# Fitting an antibody to a Flavobacterium DUF7683 domain

Let's start with an arginine. It sits on a helix of our target, a DUF7683 domain-containing protein from Flavobacterium, and offers a binder two things: a positively charged tip to pair with and a long stem to lean against. Our binder is an antibody Fv, a pair of heavy and light variable domains.

Here is the target: MPYKRNNIVKIVTYIQESEYSNDLINREINCSHIPITILRTIFNNVGDDYEMFLPYEINLEKSITLNSFMNPPIMFDFSKYEYALQRYGDYEAI

And here is the starting design: VH: EVQLQQSGVELVRAGSSVKMSCKASGYTFADHVMNWVKQRPGQGLEWIGYNDISNGYIAYNEKFKGKTTLTVDKSSSTAYMQLRSLTSEDSAVYFCARMYDPVEEELTEYWGQGTTLTVSS VL: DIQMTQIPSSLSASLGDRVSISCRASQDVVKALNWYQQKPDGTIKLLIYFTSNLASGVPSRFSGSGSGTDYSLTISNLEQEDIATYFCQQLGYMSFTFGGGTKLEIK

Co-folded model of the target and the binder:
């Protein structure tokens, strides 16, 4: 049977803001407009995770670069929250 | 070998529309970003927009909103750019370019040969 | 939109020379800046991505540097094949603006 896992219908990209102590997501900010190749450059070590479906930690340096693409800019608060880039994809039904 | 083959020279009348193509080969088309760039003689390069084929997001330079429509056909690995309401200001060479990708062994950008558009009155 | 001012607009130098081309952004582009070479036949190549990273197949005599609003491309030991027009492009803001270009000639 032909394999159809790469028939993704929709991918969205979020910056997830979560609490350190319990990993509860406080909010997600849509950044699907940032080109995938720019994301791969900012995070620069995606290895075999070409689609970037694993979470990628956002530190202060990365937050500044990501914010250049945001309107309005994100108010990062690293004293309260940790941040990750998270992409999600849905597959087309066979 | 990665290649971007653009459609040939276009000579069209003012007020009409044109749709030019960029056929990709040698890589996984759906995983990458396709840029479009305009170059008028003596004017340098202007970014028109991109199609992030990986998620379907399309962005336009504000100058080209309303003028340009970017589409793709994943089954034929072909990107398209349509220009409408043509004027002499649209006479230029138009390039497609696959944005570089740092996870590839050959870390470079691939540019098509350009499509020359001449708009006549 | 971000404006990109590229200096000089043209440059004449000798084989073996070292030259630098400047690109200034109207706002901080956070090192998201590429350099391109356009040969006289119209062929365009990526030289440098994100300020200082060499693209594959680009000779090490090309180098990039800068931060904030000020960036430069340096070509050492100029060769005949370096006759081209050079462009910077910022990718830090969604206008993805190119500089006006620098035409390099070898005298």

Every structure we discuss, and every gain, loss or tie, is estimated by computation rather than measured. Binder residues carry H: for the heavy chain or L: for the light chain, and target residues have no prefix. Numbering runs sequentially along each chain, not by an antibody convention.

Our arginine is Arg40, and it starts in a salt bridge with H:Asp101. The heavy chain also covers the stretch from Ser32 to Thr37, while the light chain reaches a second helix bearing Thr65, Ser68 and Phe69. In each round, a script makes one edit to the best design so far.

## Round 1: L:G92R

We begin with L:G92R, in CDR-L3, and it scores level with the starting design. The glycine hydrogen-bonds to Ser68 through its backbone. The arginine packs against Ser68 and hydrogen-bonds to the backbones of Asn67, Ser68 and Met70.

That sounds like progress, but the surrounding contacts shuffle. L:Met94 and L:Phe96 leave Phe69 as L:Phe50 picks it up, L:Val30 moves from Thr65 to Ser68, and H:Met99 reaches Pro35. The gains and losses may simply cancel. We keep the glycine.

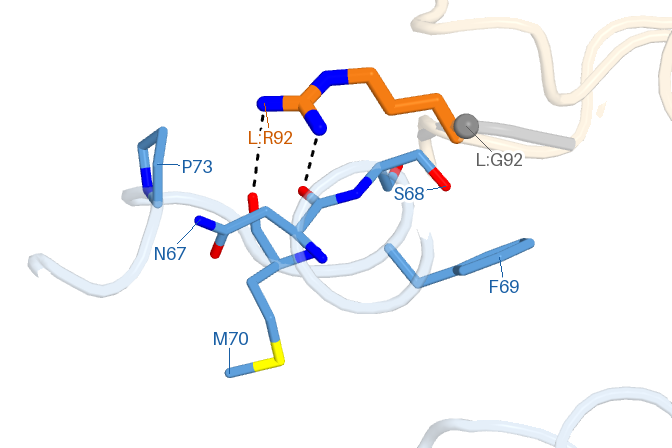
L:G92R near Asn67, Ser68, Phe69 and Met70, with the old binder laid onto the new pose, the old side chain in gray, the new one in orange and target residues in blue. Only one of the repeated predictions is pictured each time, with dashes for its possible hydrogen bonds; the text counts only contacts that most of the models share.

## Round 2: L:Y93R

Next door, L:Y93R scores far above the starting design. Tyrosine and arginine both pack against Ser68, so the immediate partner is unchanged. The additions come elsewhere: L:Val30 reaches Ser68, L:Phe96 meets Pro35, and H:Tyr100 hydrogen-bonds to Thr41.

Perhaps a flexible side chain lets the loop settle more comfortably than a rigid ring does, although the contact at this position cannot explain so large a gain. We carry L:Arg93 forward.

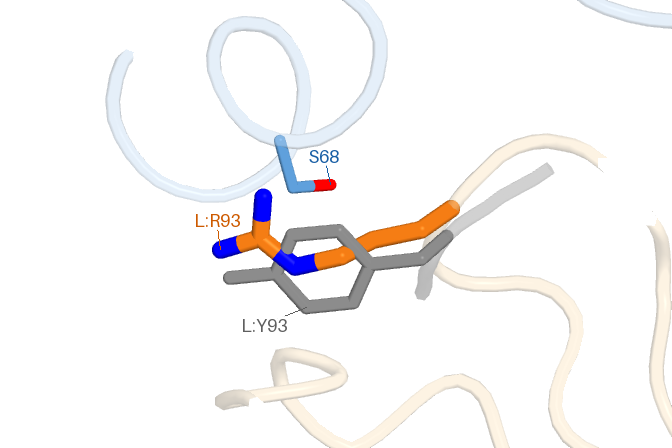
L:Y93R beside the target's Ser68.

## Round 3: L:F96W

With L:F96W, the design scores below the best so far. L:Phe96, further along CDR-L3, touches Pro35, Ile38 and Phe69, tying together both helical parts of the site. Tryptophan keeps the first two and loses Phe69.

L:Leu91 also comes off Ile38, L:Arg93 comes off Ser68, and the H:Tyr100 hydrogen bond disappears. The larger ring seems to fit this hydrophobic patch poorly and unsettle its neighbours. Phenylalanine stays.

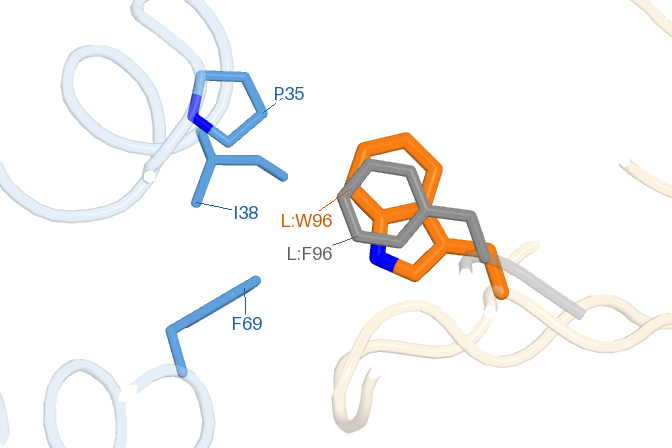
L:F96W with Pro35, Ile38 and Phe69.

## Round 4: H:V103P

Over in CDR-H3, H:V103P scores far below the best design so far. The valine rests against Arg40 and the target's Tyr50. With proline, the complex has no reliable predicted arrangement, so we have no new contacts to read.

Proline restricts the backbone and removes its amide hydrogen, either of which might trouble a loop wrapped around Arg40. We keep valine.

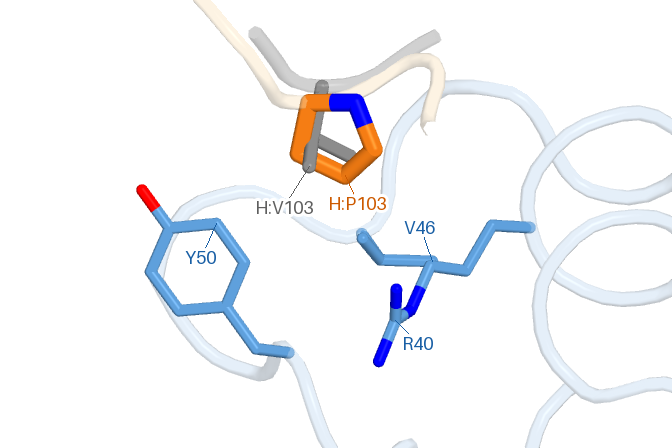
H:V103P near the target's Arg40, Val46 and Tyr50.

## Round 5: H:V33Y

The CDR-H1 edit H:V33Y scores far below the best design so far. H:Val33 lies against Pro35, a compact hydrophobic side chain on a small ring. The tyrosine variant cannot be placed on the target with confidence.

A reasonable guess is that the space suits valine's shape and cannot take a long aromatic group. We leave this edit behind.

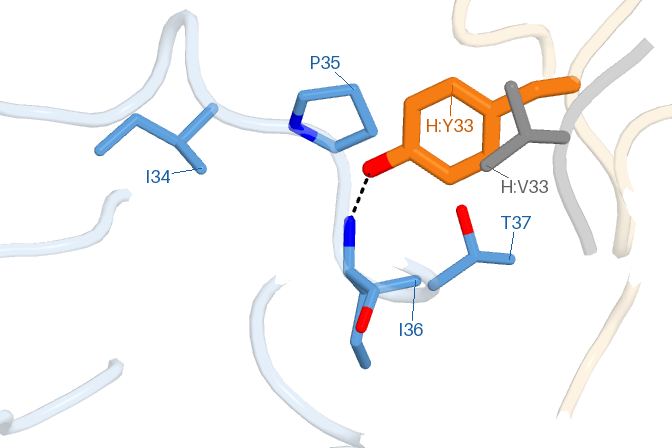
H:V33Y alongside Ile34, Pro35, Ile36 and Thr37.

## Round 6: L:F96G

Back in CDR-L3, L:F96G gives a design that scores far below our best. Glycine removes the ring that spans Pro35, Ile38 and Phe69, and the predicted docking becomes uncertain.

Put this beside the tryptophan result. The patch appears to need filling, and by something close to phenylalanine in size and shape. L:Phe96 remains.

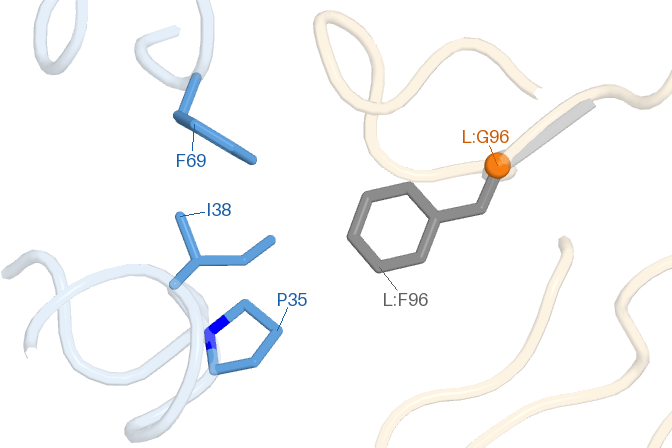
L:F96G near Pro35, Ile38 and Phe69, with the variant laid onto the earlier design's pose.

## Round 7: H:D31R

Now a charge reversal in CDR-H1: H:D31R scores above the best design so far. The aspartate makes a salt bridge with Arg5 and a backbone hydrogen bond to Arg40, but it also sits near Glu51, which shares its negative charge. Arginine gives up the salt bridge, keeps the backbone bond and packs against the target's Tyr50.

Relief from repulsion, together with the new packing, plausibly outweighs the lost bridge. H:Val33 also gains Thr37. Notice that the H:Tyr100 hydrogen bond goes, so a higher score evidently does not depend on it. We adopt H:Arg31.

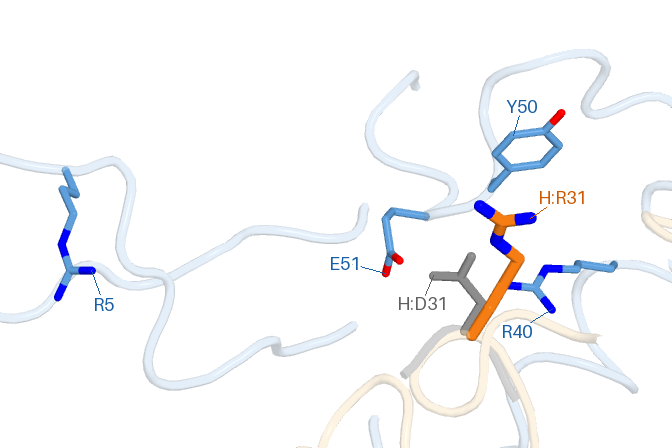
H:D31R among the target's Arg5, Arg40, Tyr50 and Glu51.

## Round 8: H:V103P

Tried on the design that now has H:Arg31, H:V103P scores below the best so far, though by less than last time. Here we can inspect the contacts, and proline touches Arg40 and the target's Tyr50 just as valine does.

So the contacts do not explain the drop. A cost to the loop's backbone would fit both attempts, but that is an inference. Valine stays.

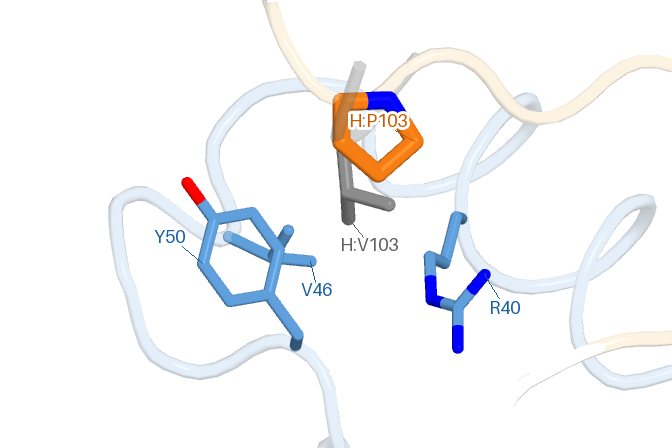
H:V103P with the target's Arg40, Val46 and Tyr50.

## Round 9: H:D101V

Staying in CDR-H3, we find that H:D101V scores far below the best design so far. The aspartate packs against Thr37 and Arg40 and forms the salt bridge we met at the outset. Valine still touches Arg40, but it cannot pair with the charge and it loses Thr37. H:Val103 slips off Arg40 too.

Hydrophobic contact alone looks like a poor substitute for a charged partner here. We keep H:Asp101.

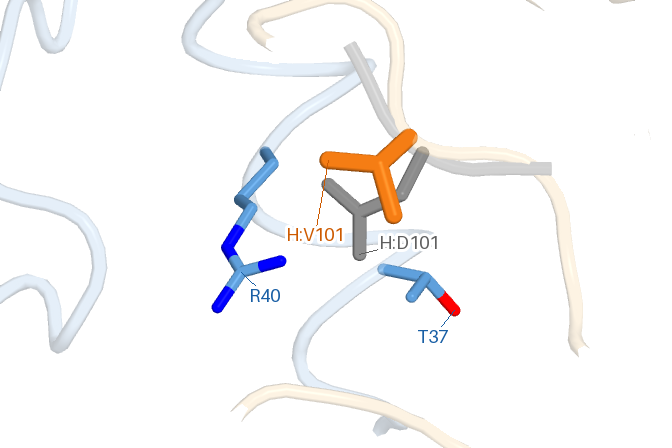
H:D101V beside Thr37 and Arg40.

## Round 10: H:V33L

H:V33L adds just one carbon, and it scores below the best design so far. Valine now touches both Pro35 and Thr37, whereas leucine holds only Pro35. Across the interface, L:Phe96 loses Ile38.

Both side chains are hydrophobic, so shape is the likelier issue, as it seemed to be with tyrosine. We stay with valine.

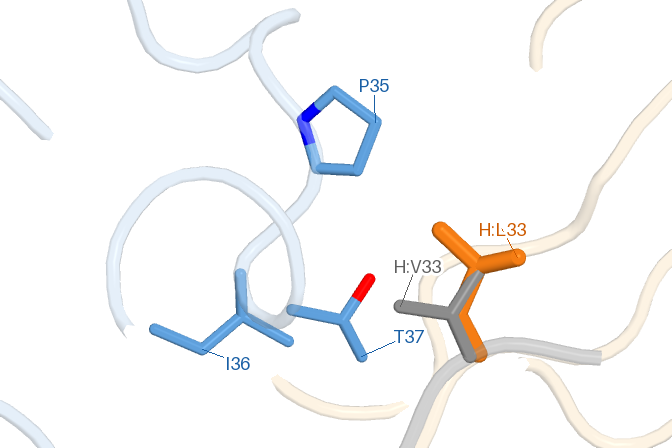
H:V33L next to Pro35, Ile36 and Thr37.

## Round 11: L:R93Y

Restoring the original tyrosine with L:R93Y leaves the design scoring below our best. Arginine packs against Ser68, while tyrosine now only grazes it. L:Met94 loses Phe69, L:Phe96 loses Ile38, and L:Val30 trades Thr65 for Ile64.

The margin is smaller than in round 2, but the direction agrees. Arginine seems to help the surrounding light chain sit against the target, and we retain it.

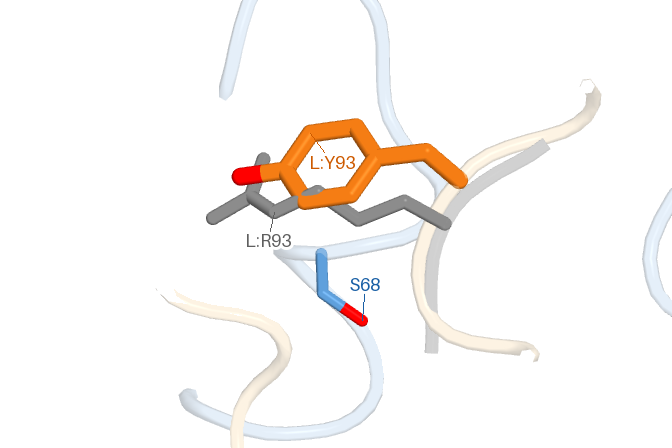
L:R93Y at the target's Ser68.

## Round 12: L:A32L

In CDR-L1, L:A32L scores above the best design so far. Alanine has no consistent contact with the target. Leucine reaches Thr65 and Phe69, which lie about a turn apart on one face of their helix, and the other contacts hold.

The simplest reading is that leucine fills unused space, covering an aromatic ring and part of a threonine without displacing anything. L:Leu32 goes forward.

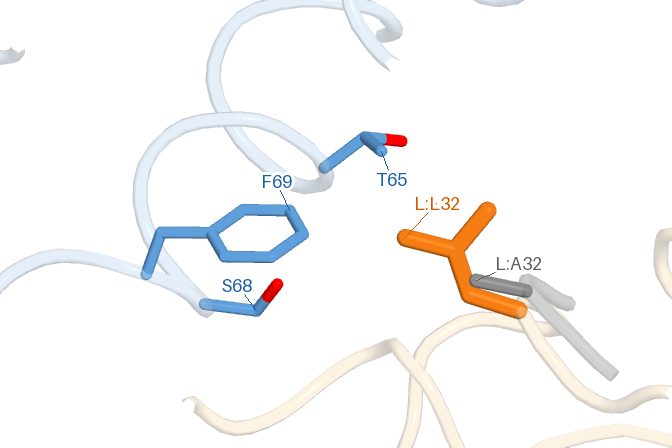
L:A32L facing Thr65, Ser68 and Phe69.

## Round 13: H:V33I

For H:V33I, the score falls far below that of the best design so far. Isoleucine keeps valine's contacts with Pro35 and Thr37 and adds Ile36, but H:Asp52 stops packing against Ile36. Meanwhile H:Tyr100 swaps packing on Thr41 for a hydrogen bond, and L:Leu32 gains Ile38.

These exchanges do not readily account for the size of the loss. Still, tyrosine, leucine and isoleucine are all larger than valine and all score below it, which suggests a tight space. Valine stays.

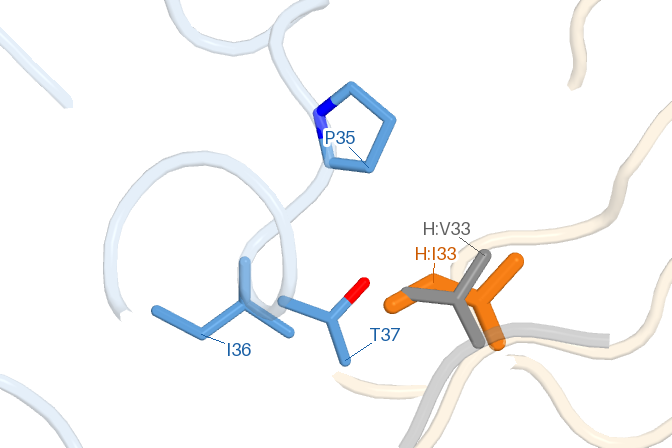
H:V33I against Pro35, Ile36 and Thr37.

## Round 14: H:R31D

When H:R31D brings back the aspartate, the design scores below the best so far. The backbone hydrogen bond to Arg40 survives, as we might expect of a bond that needs no side chain. But the packing on the target's Tyr50 is gone, and a negative charge is again close to Glu51.

This supports our reading of round 7, though it cannot separate charge from packing. We keep arginine.

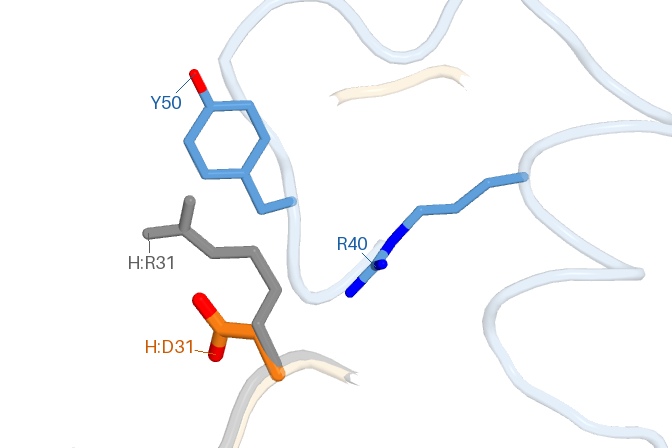
H:R31D near the target's Arg40 and Tyr50.

## Round 15: H:D101R

The charge reversal H:D101R scores far below the best design so far. Aspartate's contacts with Thr37 and Arg40 vanish, and the arginine forms a salt bridge with Glu51 instead. H:Tyr100 picks up Thr37, but H:Arg31 loses its backbone bond to Arg40, and H:Val33 loses both Pro35 and Thr37.

One salt bridge, then, need not be worth another. Together with the valine result, this suggests that pairing with Arg40 helps hold the neighbouring contacts in place. H:Asp101 stays.

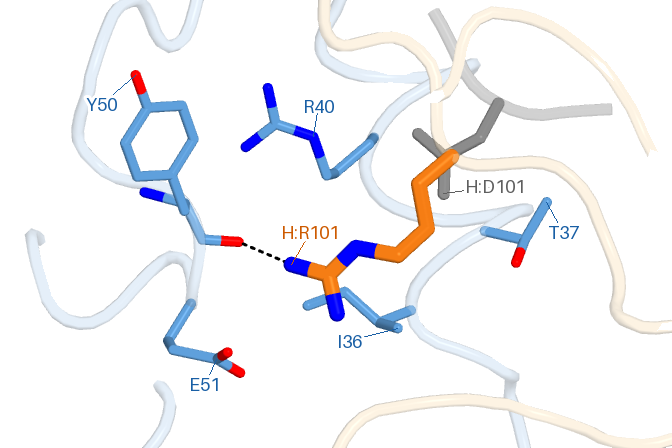
H:D101R among the target's Thr37, Arg40, Tyr50 and Glu51.

## What this target wants from a binder

The best design overall is the one from round 12, carrying L:Y93R, H:D31R and L:A32L. It scores far above the start, and its interface is predicted with confidence, although whether it really binds is unknown.

Here is its sequence: VH: EVQLQQSGVELVRAGSSVKMSCKASGYTFARHVMNWVKQRPGQGLEWIGYNDISNGYIAYNEKFKGKTTLTVDKSSSTAYMQLRSLTSEDSAVYFCARMYDPVEEELTEYWGQGTTLTVSS VL: DIQMTQIPSSLSASLGDRVSISCRASQDVVKLLNWYQQKPDGTIKLLIYFTSNLASGVPSRFSGSGSGTDYSLTISNLEQEDIATYFCQQLGRMSFTFGGGTKLEIK

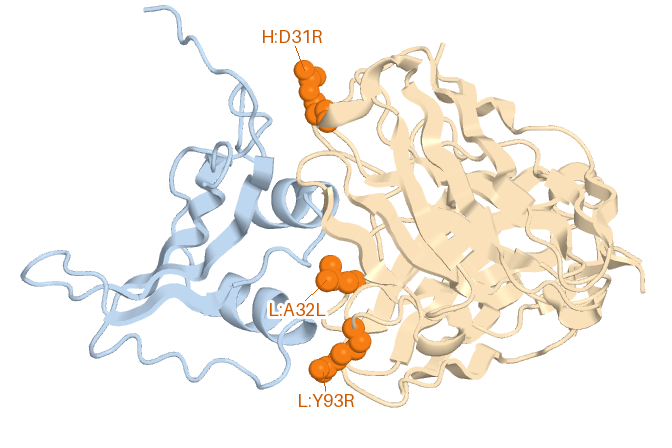
The whole final complex, with the target in pale blue, the binder in pale orange and the side chains that differ from the start as orange spheres.

So we return to Arg40. The predictions favor meeting it with a short acidic side chain, H:Asp101, supported by H:Pro102 and H:Val103. At H:31 they favor arginine, which can lie against the target's Tyr50 without putting a negative charge near Glu51.

For the hydrophobic surfaces, they favor a close match in size: valine at H:33 against Pro35 and Thr37, phenylalanine at L:96 across Pro35, Ile38 and Phe69, and leucine at L:32 against Thr65 and Phe69. Beside Ser68, arginine is preferred to tyrosine at L:93, while at L:92 it offers no advantage over glycine. In CDR-H2, H:Tyr50, H:Asp52 and H:Asn55 hydrogen-bond to the target backbone at His33, Ile36 and Ser32 respectively, but no round tests them.

What should we avoid? The predictions argue against giving up the charge pair with Arg40, enlarging H:33, putting proline at H:103, and either enlarging or removing the ring at L:96. Extra contacts look most useful where there is room to add them without disturbing those already made.